# Designing a minibinder for disease resistance protein RGA3

The target is disease resistance protein RGA3 from Dendrobium.

Target sequence: MQTTNNCHLMLSDLQISDPSVLLMEPLRSIGSLKKLTINYNDGVVSFLNEAEQWFLRVSSSLSELNIWYLASSESLPSSLESLSSLQKLSIYDVPMLRELPNLPPSLRSLTIIDCHPELKERYRKDGGSDWHKIAHIPHIIISPRR

Starting binder sequence: MEVSVEEVDGLTFVVLRDGDKRPATVALAPGETLDDRFDLERLSERFLEPYEDEDDDDEDATWFRILEALSELTGKPPPAPPRRRR

Computed backbone of the complex, before any changes:
Amino acid sequence: MQTTNNCHLMLSDLQISDPSVLLMEPLRSIGSLKKLTINYNDGVVSFLNEAEQWFLRVSSSLSELNIWYLASSESLPSSLESLSSLQKLSIYDVPMLRELPNLPPSLRSLTIIDCHPELKERYRKDGGSDWHKIAHIPHIIISPRR
Amino acid sequence: MEVSVEEVDGLTFVVLRDGDKRPATVALAPGETLDDRFDLERLSERFLEPYEDEDDDDEDATWFRILEALSELTGKPPPAPPRRRR
Repeated sequence: MQTTNNCHLMLSDLQISDPSVLLMEPLRSIGSLKKLTINYNDGVVSFLNEAEQWFLRVSSSLSELNIWYLASSESLPSSLESLSSLQKLSIYDVPMLRELPNLPPSLRSLTIIDCHPELKERYRKDGGSDWHKIAHIPHIIISPRR
Repeated sequence: MEVSVEEVDGLTFVVLRDGDKRPATVALAPGETLDDRFDLERLSERFLEPYEDEDDDDEDATWFRILEALSELTGKPPPAPPRRRR
């Protein structure tokens, strides 16, 4: 069996719909990835511990994370704070998401579009109870559904 | 532009390469293939991120080019003219 170190799949930008693929070769052994998009999956409710370990393995290289069109997801991966290179986080159309995990200090851009309106209320600058958790981020856009 | 398919250790990857742009790669769900039930229009939309700075008309033309390449790769007939994506 060939090791993944000899794989010709040179990934820098990857899109997936099913997070379980991150636990399968060759992605399980990937050493670096710059951009990941998880999208178009109505069946994801939360992220399993195995996927959290994958995020830790790419934490020094992953600079952009997009979580789009996850109709049933109630959470984001809890290890986002450990993504020490993450510059951009965008969340589009994740209507069941009501709060964010702790975000990494490296984050420069946070975009939340068409998600639950509680996120806007919770994180707004003028009185949001959790504003202090994202106040370090220079570029914030939160535009709730409706 | 070129669209290719690679299978590695049971996972299927669809790769789009277009000149100097970084390759865009979609990993299909385990056991998923580009068959008659796979939505090529939706897949074409997944490759548009490198082109997001284009205006809507140019982006629609790019969407169609990608969709045409996917159709040719899979042997399916060319699709109808482009529609505005969501």

All structures and binding effects described here come from computation, not from experiment.

1. What happens when the starting design, our first template, receives F13L in its second strand and E45D and R46K in its first helix? The mutant is expected to be a weaker binder. Phe13 rests against the target's Leu9, Pro26 and Leu27, whereas the smaller leucine only grazes the first two. Lys46 keeps a backbone hydrogen bond to target Gln15 but loses arginine's bond to Asn39 and its contact with Tyr40. Asp45 gives up only a faint touch, so the other replacements are likelier causes.

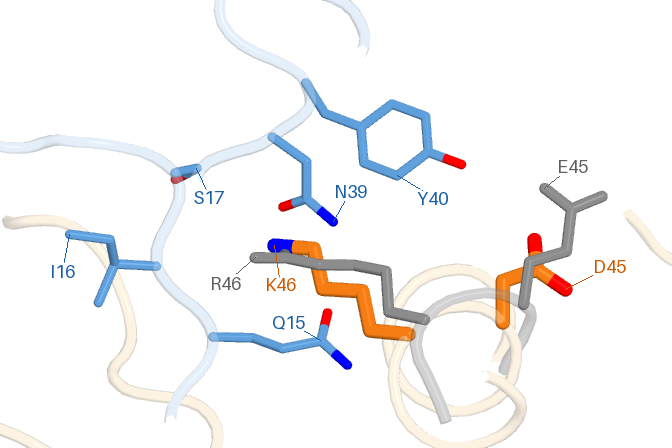
R46K and E45D near target Gln15, Asn39 and Tyr40, with old side chains gray, new ones orange and target residues blue. Dashes in these pictures mark polar contacts in a single prediction; the text counts only contacts that most of the models share.

2. How do E6M, V8L and L11F, in the first two strands, affect the template? They are predicted to weaken binding greatly. Met6 stays marginal, Leu8 extends to target Cys7 and Leu9, and Phe11 trades target Leu27 for Pro26. The binder shifts, and its Pro30 leaves target Asp18 and Val21. Extra bulk may displace the binder even as it creates contacts.

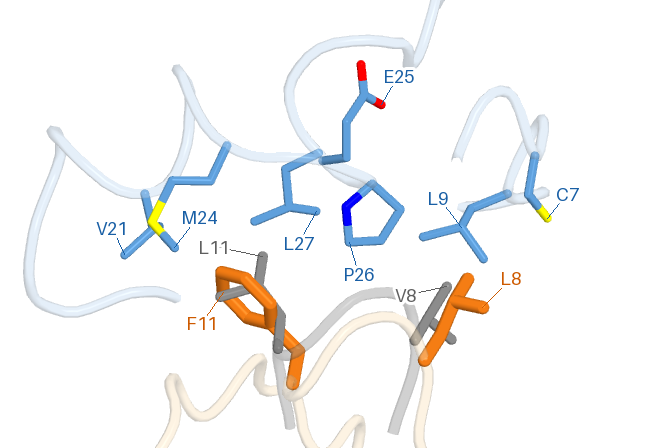
L11F and V8L beside target Leu9, Val21, Met24, Pro26 and Leu27.

3. What about E6M with F13V and, in the third strand, T25F? This mutant ranks far lower, and its position on the target is too uncertain to read contacts from. In the template, Thr25 lies against target Leu11 and Leu14 and pairs its backbone with Gln15. A ring may crowd that pairing, while valine probably covers less hydrophobic surface than Phe13.

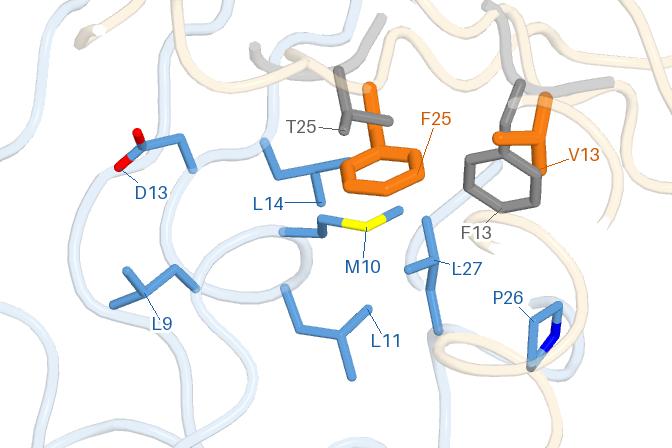
T25F and F13V near target Leu9, Leu11, Leu14, Pro26 and Leu27.

4. How does the template respond to R22Q in a loop, A27F in the third strand and R46D? Predicted binding is much weaker, with no reliable placement of the binder. The replacements remove the positive charge that Arg22 offers target Asp13, reverse the charge at 46, and add a ring where Ala27 pairs its backbone with target Gln15. Any of these could contribute.

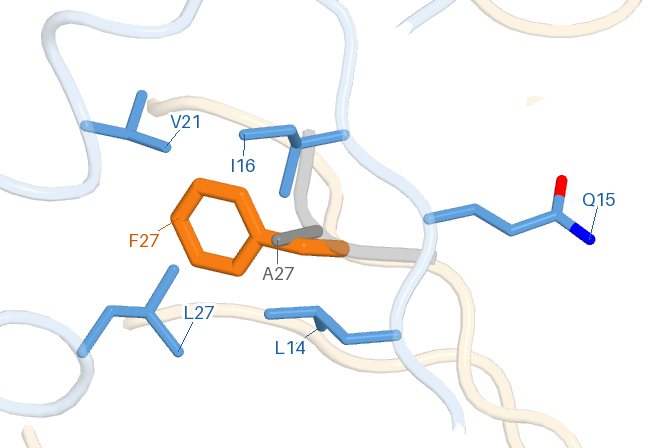
A27F near target Leu14, Gln15, Ile16 and Val21.

5. And if R22Q and R46D come with R42E in the first helix? The mutant again ranks far lower. Gln22 touches target Ser12 instead of forming a salt bridge with Asp13, and neither Glu42 nor Asp46 holds onto the target. The binder shifts, breaking the salt bridge from its Glu49 to target Lys35. A large drop thus needs no A27F, and lost arginine interactions are a plausible cause.

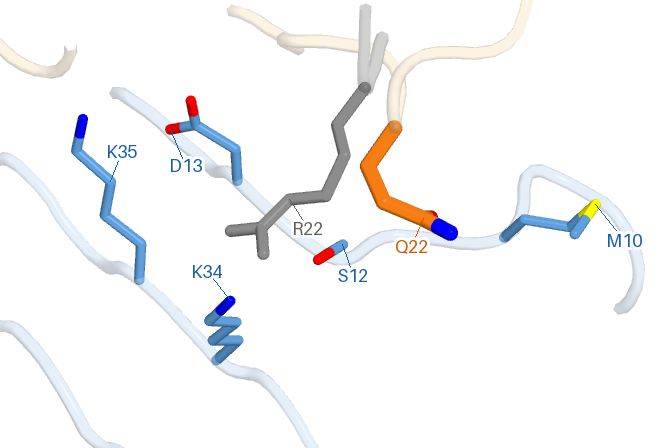
R22Q near target Ser12, Asp13, Lys34 and Lys35.

6. What follows from F13M and the loop replacements R22F and A29G? A much weaker binder is expected. Met13 keeps target Pro26 and Leu27 but misses Leu9, and Phe22 only brushes Asp13, having no charge to pair with it. Flexible Gly29 may loosen its loop, since neighboring Pro30 loses target Asp18 and Val21.

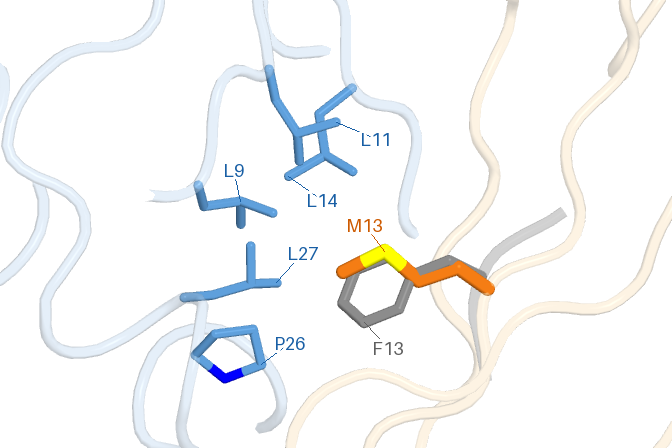
F13M beside target Leu9, Pro26 and Leu27.

7. Where do the loop replacements D9S and L28F, together with R42I, leave the design? It ranks lower. Ser9 touches target Glu25 as aspartate does, Phe28 remains at the fringe of Val21, and Ile42 sits more closely against Tyr40 than arginine. These contacts do not explain the decline, although binder Pro30 again slips off target Asp18 and Val21.

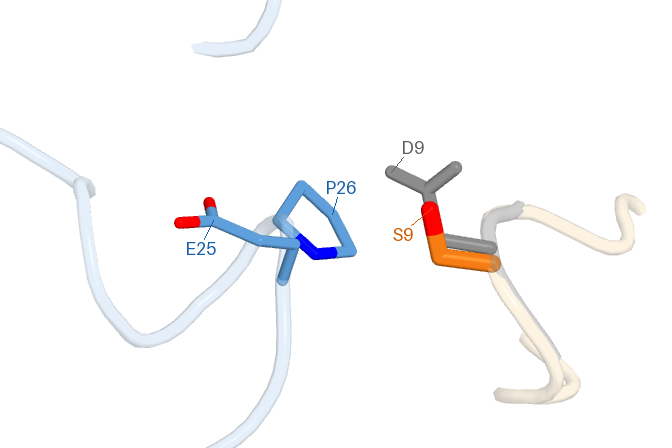
D9S beside target Glu25 and Pro26.

8. What is the effect of L11Y, P30V and R46H? The combination is predicted to weaken binding sharply, and no dependable bound arrangement emerges. In the template, Leu11 and Pro30 share the greasy surface of target Val21 and Met24. Tyrosine brings bulk and a hydroxyl there, valine lacks proline's rigidity, and histidine is shorter than Arg46. Their separate effects are unknown.

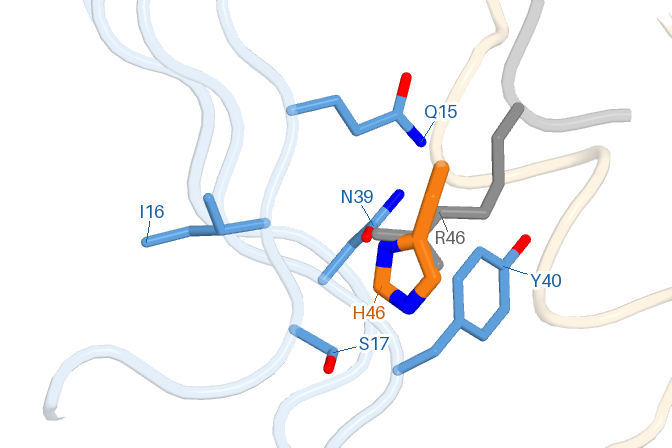
R46H near target Gln15, Asn39 and Tyr40.

9. How does the design fare with E49D and P50V in the first helix and W63Y in the second? It is expected to be a stronger binder, and all three replacements enter the template. Asp49 gives up glutamate's salt bridge with target Lys35, keeps Trp68, and hydrogen-bonds to Thr37, Asn39 and Tyr40. Where proline has no lasting contact, Val50 meets target Asp13, Leu14, Gln15 and Lys35. Position 63 stays clear of the target, so a closer fit of the first helix is the likeliest explanation.

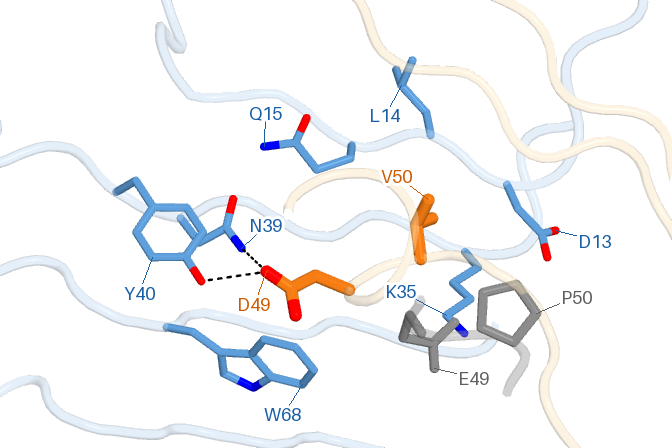
E49D and P50V near target Gln15, Lys35, Asn39, Tyr40 and Trp68, with the old binder overlaid on the new pose.

10. What do L34I in a loop, R42F, and L73A in the second helix do to this template? They are predicted to strengthen binding, and all are carried forward. Only position 42 touches the target, with phenylalanine taking over arginine's contact with Tyr40. Binder Val8 gains target Leu9 and Val26 regains Gln15, while Asp49 loses its bonds to Thr37 and Asn39, and Val50 leaves Asp13. Aromatic rings pair well, and isoleucine's showing in mutant 7 suggests that greasiness alone may not suffice, but nothing isolates Phe42.

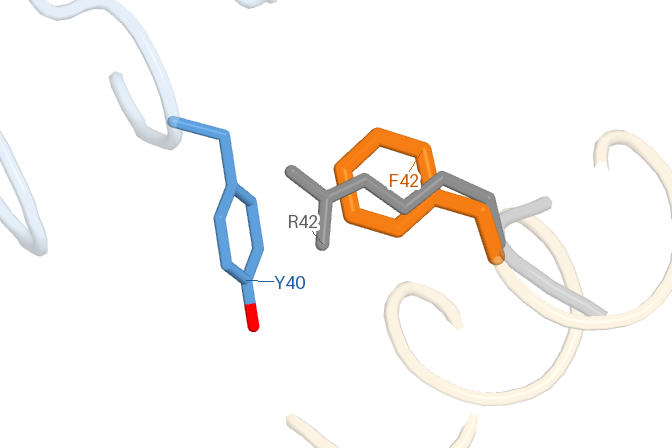
R42F beside target Tyr40.

11. What comes of K21R in a loop, with R37K and E41L in the first helix? The mutant ranks far below the template. None of these positions has a lasting target contact before or after, so direct contacts offer no explanation. Elsewhere, binder Glu6 loses target Leu9 and Pro30 loses Asp18, perhaps through an indirect change in the binder's shape.

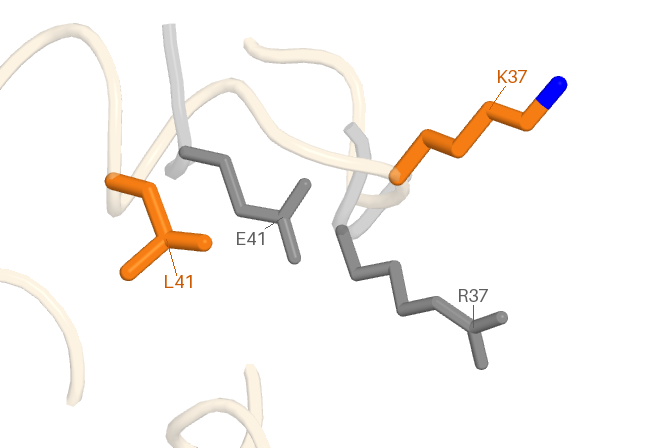
R37K and E41L, with no target residue close enough to be drawn.

12. What if K21R is instead joined by D36S in a loop and T74L in the second helix? Predicted binding is about the same, and the template is retained. Old and new residues alike stay off the target. K21R appears tolerable, which points to R37K, E41L or the combination as the cause of the previous drop.

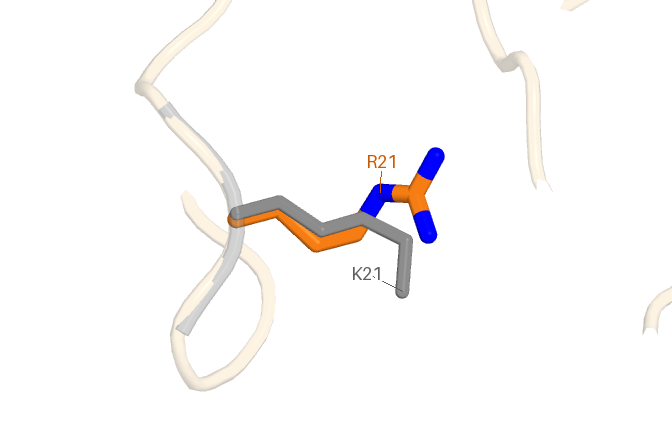
K21R, with no target residue close enough to be drawn.

13. How do E6M, R22M and R46Q compare with the template? The result is expected to be a weaker binder. Met6 adds target Asn6 and His8 to its Leu9 contact, and Met22 spreads from Asp13 and Lys34 to Ser12 and Lys35. Methionine removes a possible repulsion from Lys34, but also the salt bridge with Asp13. Gln46 still meets target Gln15 and Tyr40, without arginine's side-chain hydrogen bonds to Gln15 and Asn39. Broader contact seems not to repay the lost polar interactions.

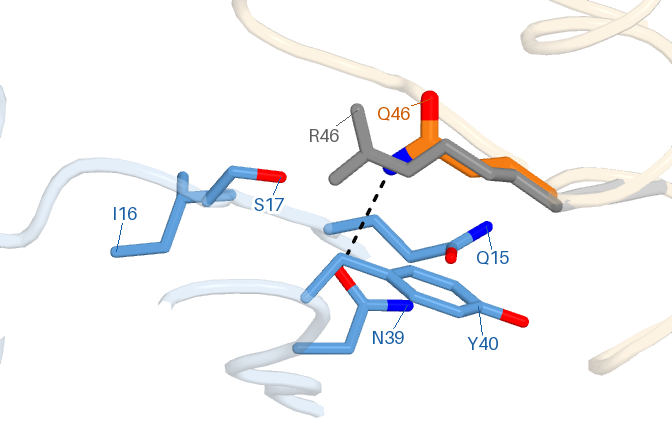
R46Q near target Gln15, Asn39 and Tyr40.

14. What happens with F13I, the loop replacement P23N, and T25H? The ranking falls a long way. Of phenylalanine's partners on the target, Ile13 retains only Pro26. Asn23 stays peripheral, while His25 preserves threonine's contacts and adds a hydrogen bond to the backbone of target Asp13. Lost coverage at 13 fits the other replacements there, though removing Pro23 could also loosen the loop.

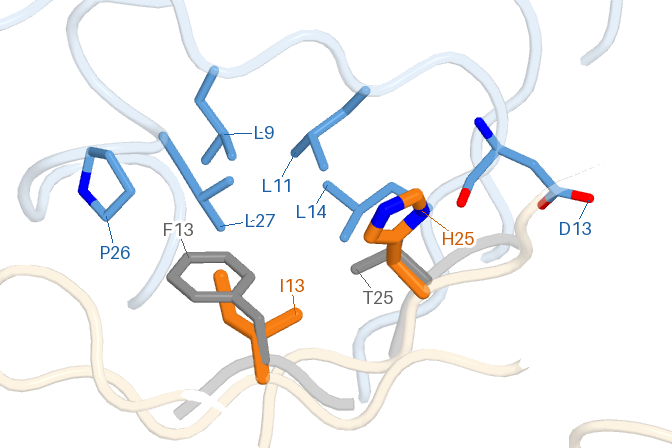
T25H and F13I near target Leu9, Asp13, Leu14, Pro26 and Leu27.

15. How does the template take V8A, D9M and P30F? Binding is predicted to be much weaker. Ala8 keeps target Pro26 but loses Leu9, and Met9 touches Glu25 much as aspartate does. Despite its size, Phe30 holds none of proline's contacts with target Asp18, Val21 and Met24, suggesting that this site depends on shape more than hydrophobic area.

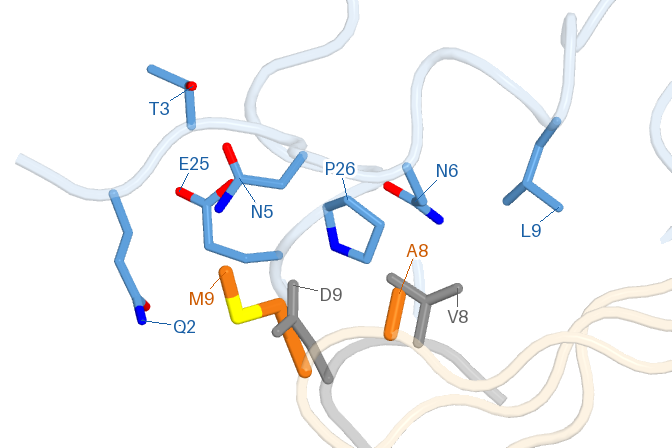
V8A and D9M near target Leu9, Glu25 and Pro26.

16. What results from E6L, L11I and, in the third strand, A24G? This mutant ranks far lower. Leu6 loses glutamate's contact with target Leu9, and Ile11 keeps Met24 but not Val21. Gly24, like alanine, only skims target Asp13, but may make the strand floppier. Branching nearer the backbone could leave isoleucine a poorer fit than leucine.

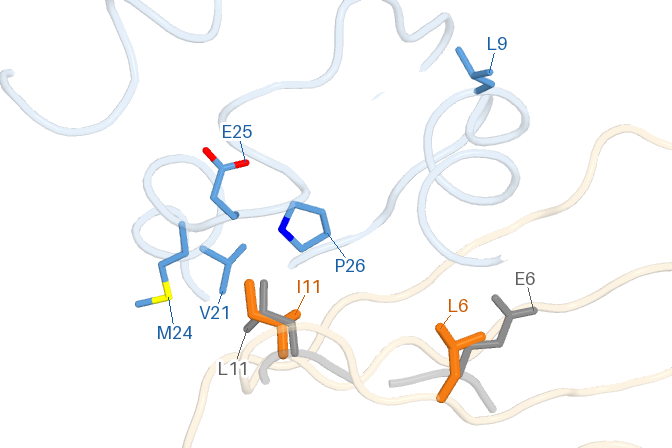
L11I and E6L near target Leu9, Val21 and Met24.

The best design overall is mutant 10, which carries L34I, R42F, E49D, P50V, W63Y and L73A. It ranks far higher than the start, and its interface is predicted with confidence.

Final binder sequence: MEVSVEEVDGLTFVVLRDGDKRPATVALAPGETIDDRFDLEFLSERFLDVYEDEDDDDEDATYFRILEALSEATGKPPPAPPRRRR

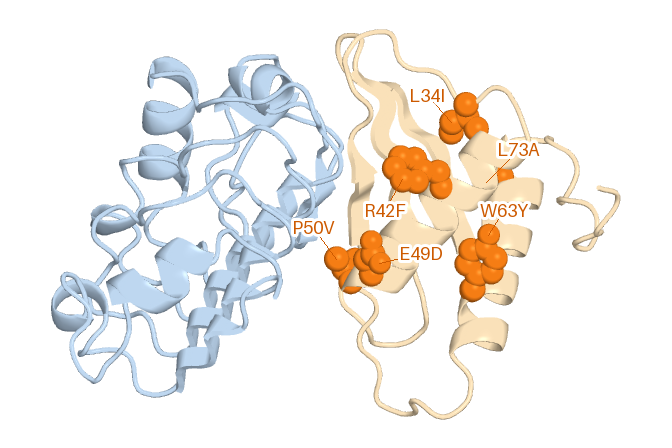
The final complex, with the target pale blue, the binder pale orange and side chains that differ from the start as orange spheres.

What does this target want from a binder? The predictions favor a strand that pairs with the backbone of target Asp13 and Gln15 through compact residues, here Thr25 and Ala27. Beside it, they favor closely fitted hydrophobic side chains: Val8 and Phe13 over target Leu9 and Pro26, and Leu11 and rigid Pro30 over Val21 and Met24. Arginine is preferred at 22, for a salt bridge with target Asp13, and at 46, for hydrogen bonds to Gln15 and Asn39. On the same helix as Arg46, the favored set places Phe42 and the short, polar Asp49 against target Tyr40, with Asp49 and Val50 against Trp68.

Because replacements come in groups, these preferences are inferences. The predictions argue against smaller or non-aromatic residues at 13, rings at 11, 25 and 27, replacing Pro30 or either key arginine, and glycine at 24 or 29. They also warn against assuming that extra contacts help, or that positions off the interface are free to change.